Substitutions in a minibinder against a DUF2889 protein

The target is a DUF2889 domain-containing protein from a Syntrophomonadaceae bacterium.

Target sequence: MYEKYEKYTVHQIEPHIFEVSGEWKDDIHDLKTRILINIYTFKITAAEASGGGVPFEICHQGIGRIGDIIGANIGPGFSRIVRSKIMGPEGCTHLGELILGTVKAFIQAASRSMPDKKHEALYAARWDEWMSNYSDQCVYFSQADVSRAEIENAIIKGRQRS

Starting binder, the first template: GSELVKLVRKFIKEADSLDEEEAEIAFYNLMRELRQMAKESDPKDVLKALKILMKYSIKNGEFWSIDVLQFYDDLKDDSDDDFDDLDDLDD

Predicted complex (target, then binder):
């Protein structure tokens, strides 16, 4: 039996800085990342990685290379930067995948913000854009009668369970 | 250039005369239009337009720059294209 656990935590620590943590845990890996991202410049300002569990001693060399992504832009070309600096023959593919997942989680979390409902026109425009993004990507949002209220209630319910 | 790029450049030019809320509404309306046009467009043309919009949003410190990045990142994964345009981001 193979089980893999991934956990990502996104936390705004300054108006311009997000702290994003990632964990990949399976039977032979226990990898963690902590990345600081400036939302106004899209640059990584700090990066740390640790391997509480790695299958081979040489994997620690890859973990030590996490600093090579500091100053990198998380926008276009970021995946290539991670593949070349972190994942290559002298790096750690699993750390590289975790870094990509960590940044993806940041994008997902940061793009979930909604304006205050008291700004009705702005809220509606943001909602309509959000719906247009998902309308062809899942069975629920592809339905003709998708209810904004139903979706908002489901989100409230989900946050209460966490 | 393309119709997509013209649309983005028009928004950028007009945004300077809008207050913050009006500009944000116009941005989300632009994003909806770009998502619709992307269904009928060469991914390279869409990515070019998104990079222009992203550079503008970053330069102006707009929180919605992350929404542009989300769209870019999703489209890039679908296209299997091309990091040839990295030079445009170093400006």
């Amino acid at each position: 039996m193979y089980e893999k656990y991934e956990k990502y935590t996104v936390h705004q620590i300054e108006p311009h800085i997000f702290e994003v943590s990632g964990e990949w845990k399976d039977d032979i890996h226990d990898l963690k990342t902590r990345i600081l991202i400036n939302i106004y410049t899209f640059k990584i300002t700090a990066a740390e990685a640790s391997g509480g569990g790695v299958p081979f001693e040489i994997c620690h060399q890859g973990i030590g290379r996490i600093g090579d992504i500091i100053g990198a832009n998380i926008g276009p070309g970021f995946s290539r930067i991670v593949r070349s600096k972190i994942m290559g023959p002298e790096g750690c593919t699993h750390l590289g995948e975790l870094i990509l997942g960590t940044v993806k989680a940041f994008i997902q979390a940061a793009s979930r913000s909604m304006p205050d409902k008291k700004h009705e026109a702005l809220y509606a425009a943001r909602w309509d854009e959000w719906m247009s993004n998902y309308s062809d990507q899942c069975v629920y949002f592809s339905q003709a009668d998708v209810s904004r209220a139903e979706i908002e209630n489901a989100i409230i319910k989900g946050r209460q369970r966490s | 250039g393309s119709e997509l790029v013209k649309l983005v450049r028009k928004f950028i030019k007009e945004a300077d005369s809008l207050d913050e809320e009006e500009a944000e509404i116009a941005f989300y309306n632009l994003m909806r239009e770009l998502r619709q046009m992307a269904k009928e467009s060469d991914p390279k043309d869409v990515l070019k337009a998104l990079k222009i919009l992203m550079k503008y949003s970053i330069k102006n410190g707009e929180f919605w720059s992350i929404d542009v990045l989300q769209f870019y990142d999703d489209l890039k994964d679908d296209s299997d294209d091309d990091f040839d345009d990295l030079d445009d981001l170093d400006d």

All structures here, and all verdicts on whether binding rises, falls or holds, are computed rather than measured.

The first candidate changes binder Tyr28 to His, Asn29 to Met and Met54 to Thr. In helix 2, Tyr28 lies across target Leu122, Ala125, Arg126 and Glu129, and Asn29 grazes Ala125; in helix 3, Met54 meets target Phe42 and Pro76. The substitutions leave a far weaker predicted binder, with no reliable pose. Smaller, more polar residues at 28 and 54 probably cover these surfaces poorly.

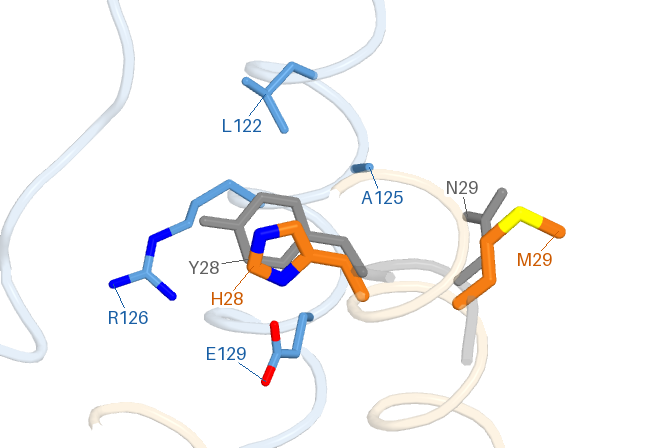
Tyr28 to His and Asn29 to Met, old side chains gray and new ones orange, with target Leu122, Ala125, Arg126 and Glu129 in blue. Here and below, any dashes link polar atoms that lie close in one sampled model; the discussion ignores those that don't recur across predictions.

Again from the starting binder, Arg35 goes to Ala, Lys51 to Tyr and Tyr72 to Leu. Arg35 forms a salt bridge with target Glu129 and a hydrogen bond to Asn133, while the other two rest on target Pro76. Predicted affinity turns out far lower. The binder cannot be placed with confidence, and losing the polar bonds of Arg35 is one plausible cause.

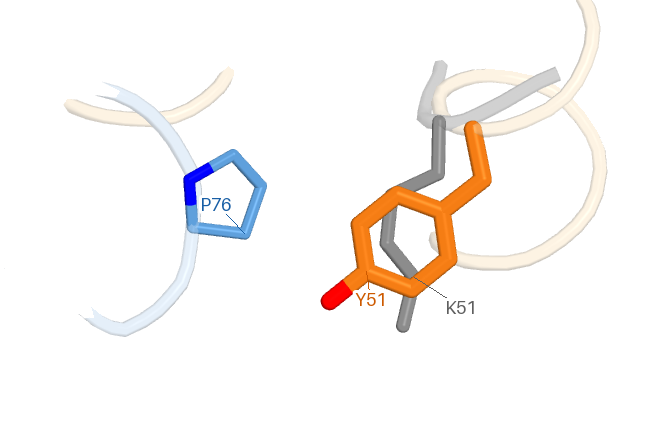
Lys51 to Tyr beside target Pro76, overlaid on the template's pose.

The next candidate takes Asn29 to His, Arg35 to His and Tyr72 to Phe, at positions facing target Ala125, Glu129 and Pro76 respectively. For this set, computed binding is lower, and the pose is uncertain. Histidine, short and mostly neutral, is probably a poor stand-in for arginine opposite a glutamate.

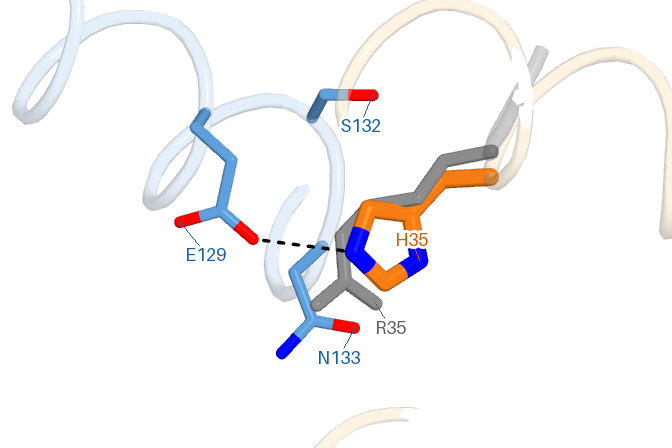
Arg35 to His with target Glu129, Ser132 and Asn133.

Met31 to Arg and Arg35 to Leu alter neighbors of target Glu129, and Gln70 to Phe replaces a helix 4 residue that touches target Ile107 and Ser111 and hydrogen-bonds to Tyr134. The changes leave the binder weaker in the prediction. No dependable complex emerges, so there is no sign that an arginine at 31 can take over from the one at 35.

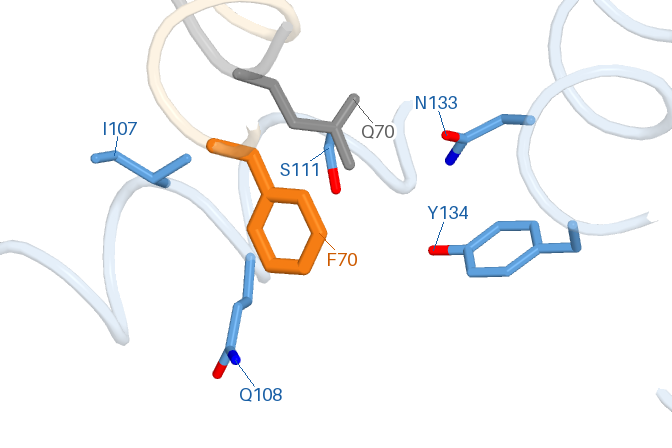
Gln70 to Phe among target Ile107, Ser111 and Tyr134.

Glu21 to Asp, Met54 to Glu and Asp77 to Glu come next. Glu21 leans on target Leu122, Met54 covers target Phe42 and Pro76, and Asp77 has no lasting partner. Modelled affinity turns out far lower, with no settled pose. Putting a carboxylate against nonpolar rings at position 54 seems the likeliest cost.

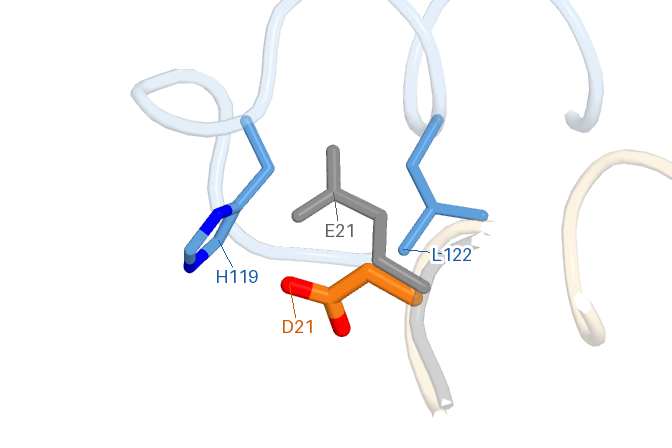
Glu21 to Asp near target His119 and Leu122, overlaid on the template's pose.

Another candidate combines Glu24 to Gln, Phe63 to Ala and Ile66 to Arg. Glu24 touches target Leu122, Phe63 brushes target Ser113, and Ile66 sits among target Ile39, Phe106 and Ala110. For these substitutions, predicted binding is lower. The new contacts are unresolved, but the hydrophobic site around position 66 would be expected to resist a charge.

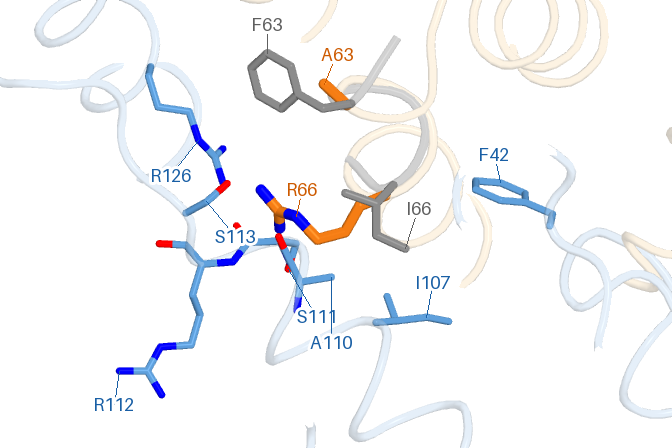
Ile66 to Arg and Phe63 to Ala on the template's pose, with target Phe42, Ile107, Ala110 and Ser113.

Glu24 to Val is paired with Leu86 to Phe. Glu24 lies against target Leu122, and Leu86, in the binder's tail, skims target Pro76. The pair leaves a predicted binder about as good as the template, which stays. Val24 keeps its partner and Phe86 settles onto the proline, but binder Glu21 and Ile25 lose target Leu122, so gains and losses may cancel.

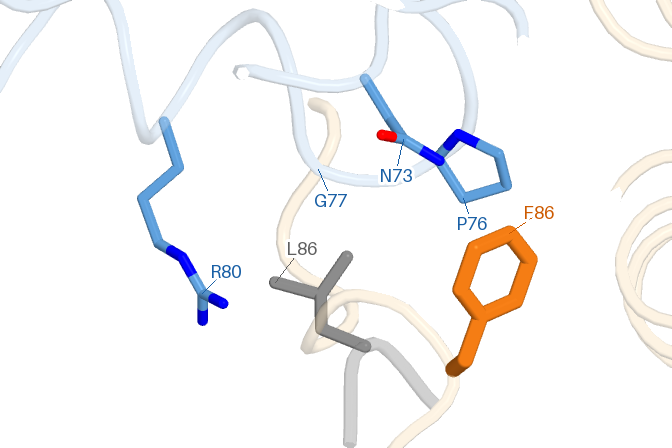
Leu86 to Phe with target Asn73, Pro76, Gly77 and Arg80.

Ile58 to Val, Ser65 to Thr and Leu69 to Phe all alter binder residues around target Phe42. Computed affinity turns out essentially unchanged, and the candidate is not kept. All three still reach Phe42, and Phe69 trades target Ile107 for Gly75 and Pro76, while binder Asp73 loses its salt bridge to target Lys104. This patch appears to tolerate some uncharged reshaping.

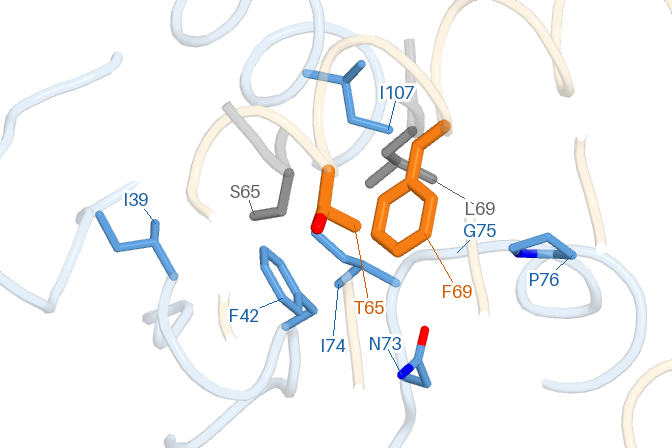
Leu69 to Phe and Ser65 to Thr around target Phe42, Ile74, Pro76 and Ile107.

In helix 2, Ala23 goes to Lys and Arg32 to Lys. Ala23 makes no regular contact, whereas Arg32 lies along target Asp128, Glu129 and Ser132. For this pair, modelled binding is far lower, with no trustworthy pose. Positive charge at 32 may matter less than shape, or Lys23 may disturb the binder itself.

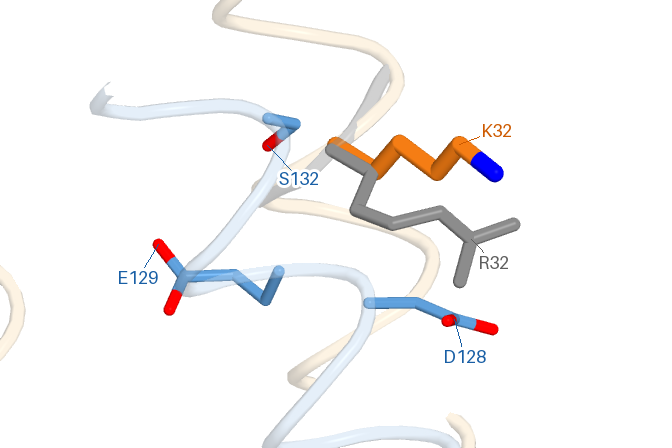
Arg32 to Lys on the template's pose, with target Asp128, Glu129 and Ser132.

Glu21 to Asn and Lys51 to Trp replace residues touching target Leu122 and Pro76 respectively. They leave a weaker predicted binder whose placement is unclear. A bulky ring may fit poorly at 51, as the earlier tyrosine also suggests, though neither is tested alone.

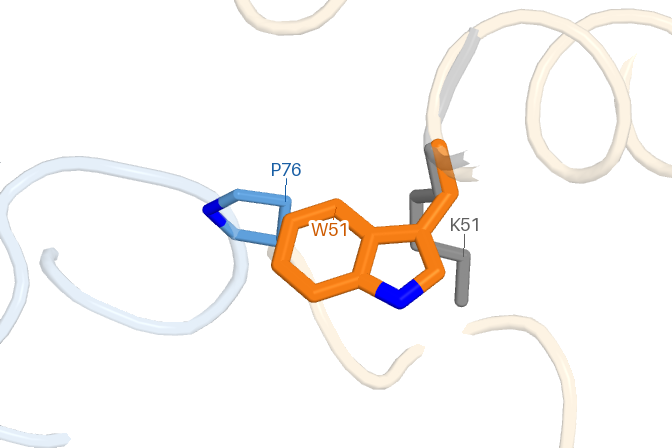
Lys51 to Trp beside target Pro76, overlaid on the template's pose.

The next candidate carries Arg32 to Ile, Asp67 to His and Asp87 to Tyr. Arg32 contacts target Asp128, Glu129 and Ser132, Asp67 forms a salt bridge with target Arg126, and Asp87 has no stable partner. Predicted affinity turns out far higher, and this becomes the template. Ile32 keeps the same neighbors, His67 lies against target Ser111 and Arg126, and Tyr87 reaches target Arg80. Better packing plausibly outweighs the lost salt bridge, but the credit cannot be divided among the three.

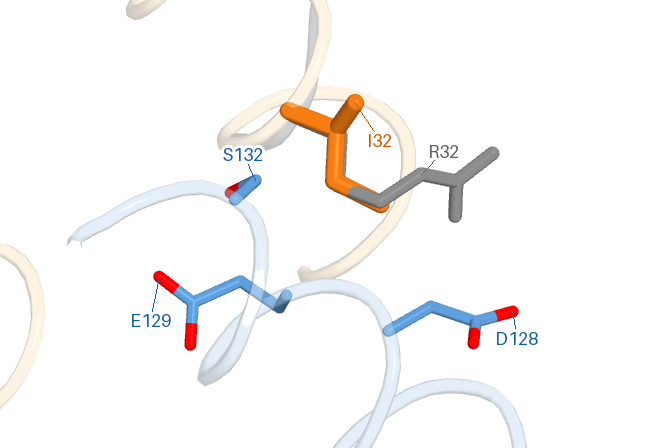
Arg32 to Ile with target Asp128, Glu129 and Ser132.

On the new template, Glu24 goes to Gln, Tyr28 to Ala and Lys76 to Ala. Glu24 meets target Leu122, Tyr28 spans the target helix from Leu122 to Glu129, and Lys76 just reaches target Ser79. For this set, computed binding is far lower. Gln24 holds its contact, but Ala76 has none, Ala28 retains only target Ala125 and Arg126, and binder Arg35 loses its salt bridge. Removing the ring probably loosens this side of the interface.

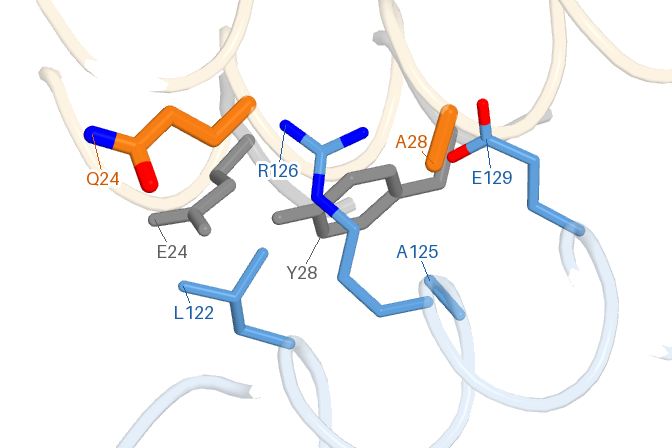
Tyr28 to Ala and Glu24 to Gln against target Leu122, Ala125, Arg126 and Glu129.

Glu21 to Tyr and Lys51 to Ala revisit the contacts with target Leu122 and Pro76. They leave the binder far weaker in the model. Tyr21 hydrogen-bonds to the backbone of target Ala121 and Leu122, but Ala51 loses the proline and the binder shifts, parting Arg35 from its salt bridge and Ile58 from target Phe42. The new bonds apparently do not repay that displacement.

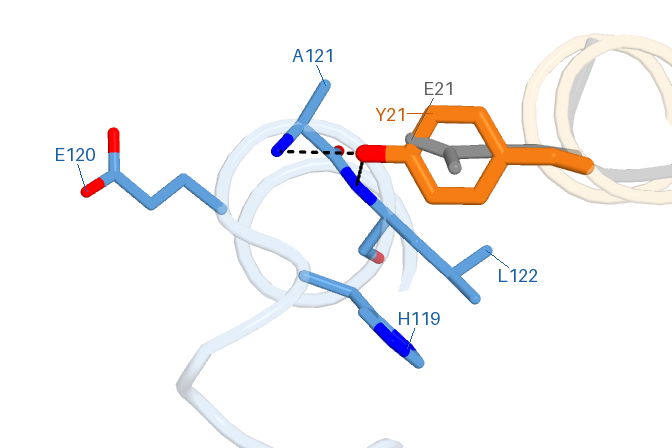
Glu21 to Tyr with target His119, Glu120, Ala121 and Leu122.

Tyr28 to Phe comes with Ile58 to Leu and Leu89 to Met. Tyr28 covers the target helix around Ala125, Ile58 touches target Phe42, and Leu89 grazes target Pro76. Expected affinity turns out far lower. Phe28 keeps the tyrosine's neighbors, whereas Leu58 and Met89 make no lasting contact and binder Ile66 loses target Ile39. Looser packing near Phe42 may be responsible, though the missing hydroxyl cannot be excluded.

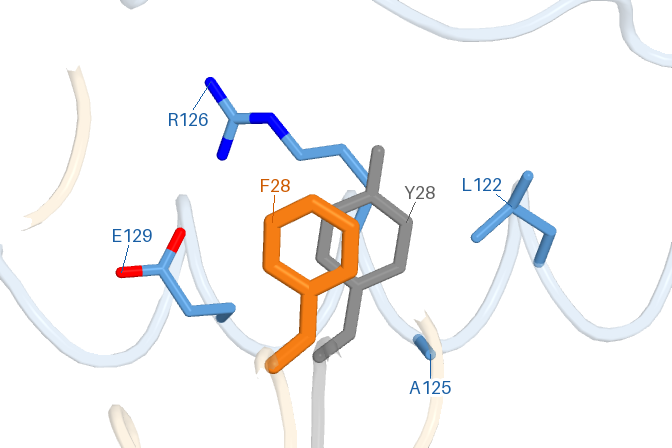
Tyr28 to Phe against target Leu122, Ala125, Arg126 and Glu129.

Glu21 to Asp, Arg35 to Ala and Tyr87 to His change the partners of target Leu122, Glu129 and Arg80 respectively. For this candidate, predicted binding is far lower and no pose is convincing. Loss of the arginine's salt bridge and hydrogen bond is again a reasonable suspect.

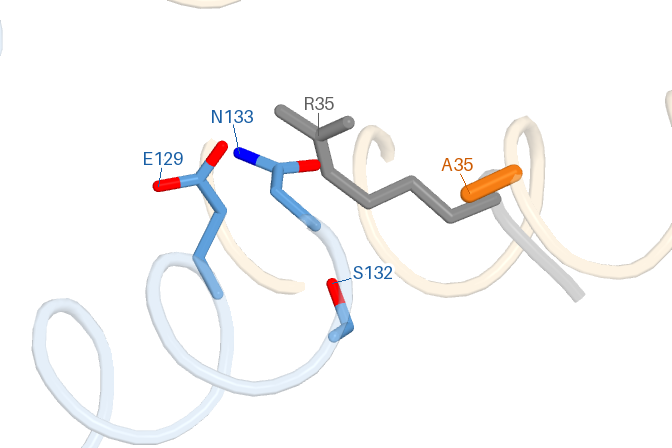
Arg35 to Ala with target Glu129, Ser132 and Asn133.

Next, Arg35 goes to Gly, Ile66 to Leu and Asp77 to Ser. In this template Arg35 pairs with target Glu129, Ile66 nestles among target Ile39, Phe42 and Phe106, and Asp77 pairs with target Lys104. The result is a far weaker predicted binder without a clear pose. Both salt bridges become impossible, and glycine may also destabilize helix 2.

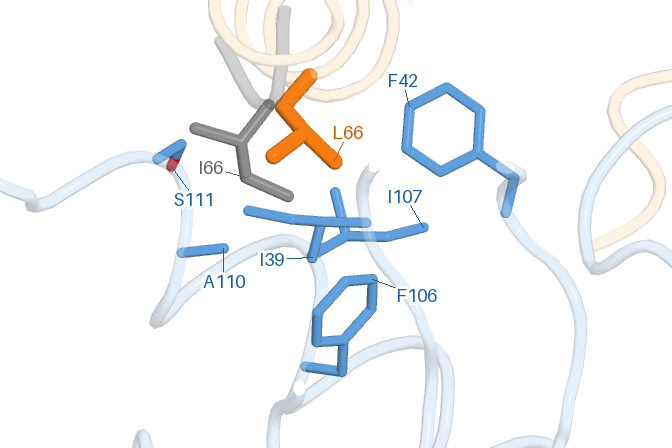
Ile66 to Leu among target Ile39, Phe42, Phe106 and Ala110.

Phe63 to Arg and Phe83 to Asp swap aromatics for charges. Phe63 now rests on target Ile39 and Ser113, while Phe83 has no consistent contact. Computed affinity turns out higher, and both substitutions join the template. Arg63 only brushes target Leu122, Asp83 stays unengaged, and binder Ile66 loses target Ile39, so the contacts do not explain the gain.

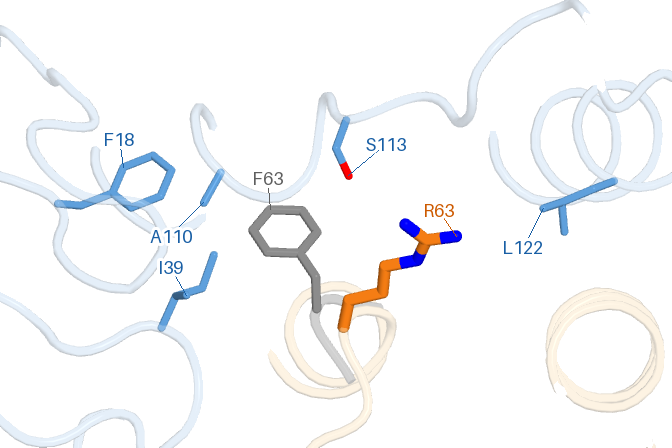
Phe63 to Arg with target Ile39, Ser113 and Leu122.

Leu7 to Lys, Met37 to Leu and Ser65 to Ala follow. Of the old residues, only Ser65 steadily touches the target, at Phe42. For this set, predicted binding is higher, and it becomes the template. Ala65 stays on Phe42, and binder Met54 regains contact with that ring. A methyl group may suit it better than a hydroxyl, although Lys7 and Leu37, still off the interface, could act through the fold.

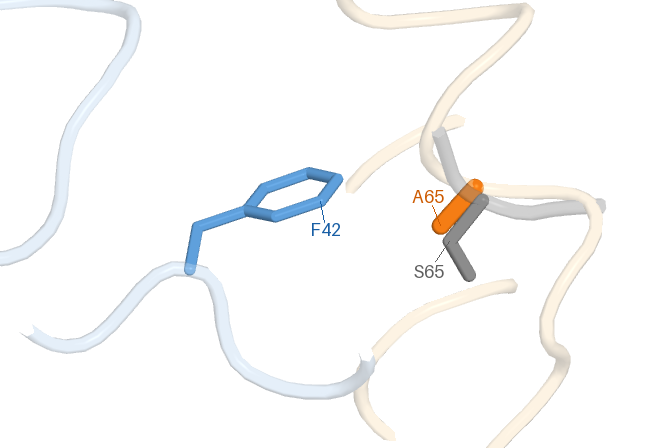
Ser65 to Ala beside target Phe42.

This template is the best design overall and is predicted to bind far better than the start. It carries Leu7 to Lys, Arg32 to Ile, Met37 to Leu, Phe63 to Arg, Ser65 to Ala, Asp67 to His, Phe83 to Asp and Asp87 to Tyr.

Final sequence: GSELVKKVRKFIKEADSLDEEEAEIAFYNLMIELRQLAKESDPKDVLKALKILMKYSIKNGERWAIHVLQFYDDLKDDSDDDDDDLYDLDD

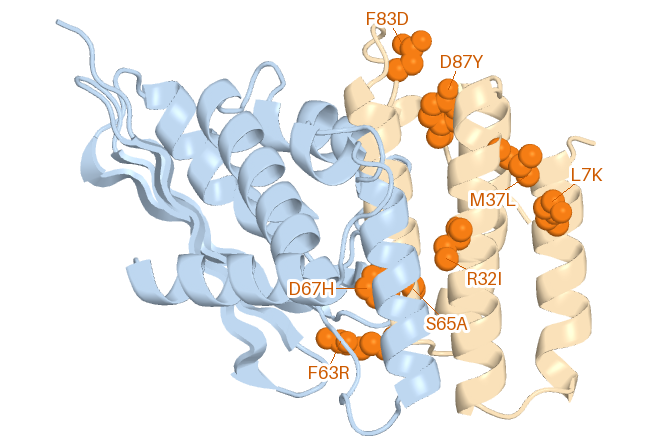
The whole final complex, target pale blue and binder pale orange, with side chains that differ from the start as orange spheres.

The predictions favor a binder that holds two target surfaces, although every substitution comes in a group and each preference is therefore an inference. Along the target helix from Ala121 to Asn133, they favor a broad ring at binder 28, as tyrosine, and Arg35 bonded to target Glu129 and Asn133. Every candidate replacing either fares worse. Ile32 and His67 belong to the largest gain, suggesting that packing can serve better than an opposite charge there. Tyr87 arrives with them, but in the final model it is binder Asp85 that lies on target Arg80, so the tail's role is uncertain.

On the hydrophobic surface around target Ile39, Phe42, Pro76 and Ile107, the predictions favor nonpolar binder residues: Met54, Ile58, a small Ala65, Ile66 and Leu69. Charges sit at the rim, where binder Asp73 and Asp77 pair with target Lys104, and Arg63 ends up against target Ile39 and Tyr40. The predictions also favor keeping binder Glu21, Lys51 and Tyr72, and avoiding charge at 54 or 66, shorter side chains at 35, and new local bonds that come with a shift of the whole binder.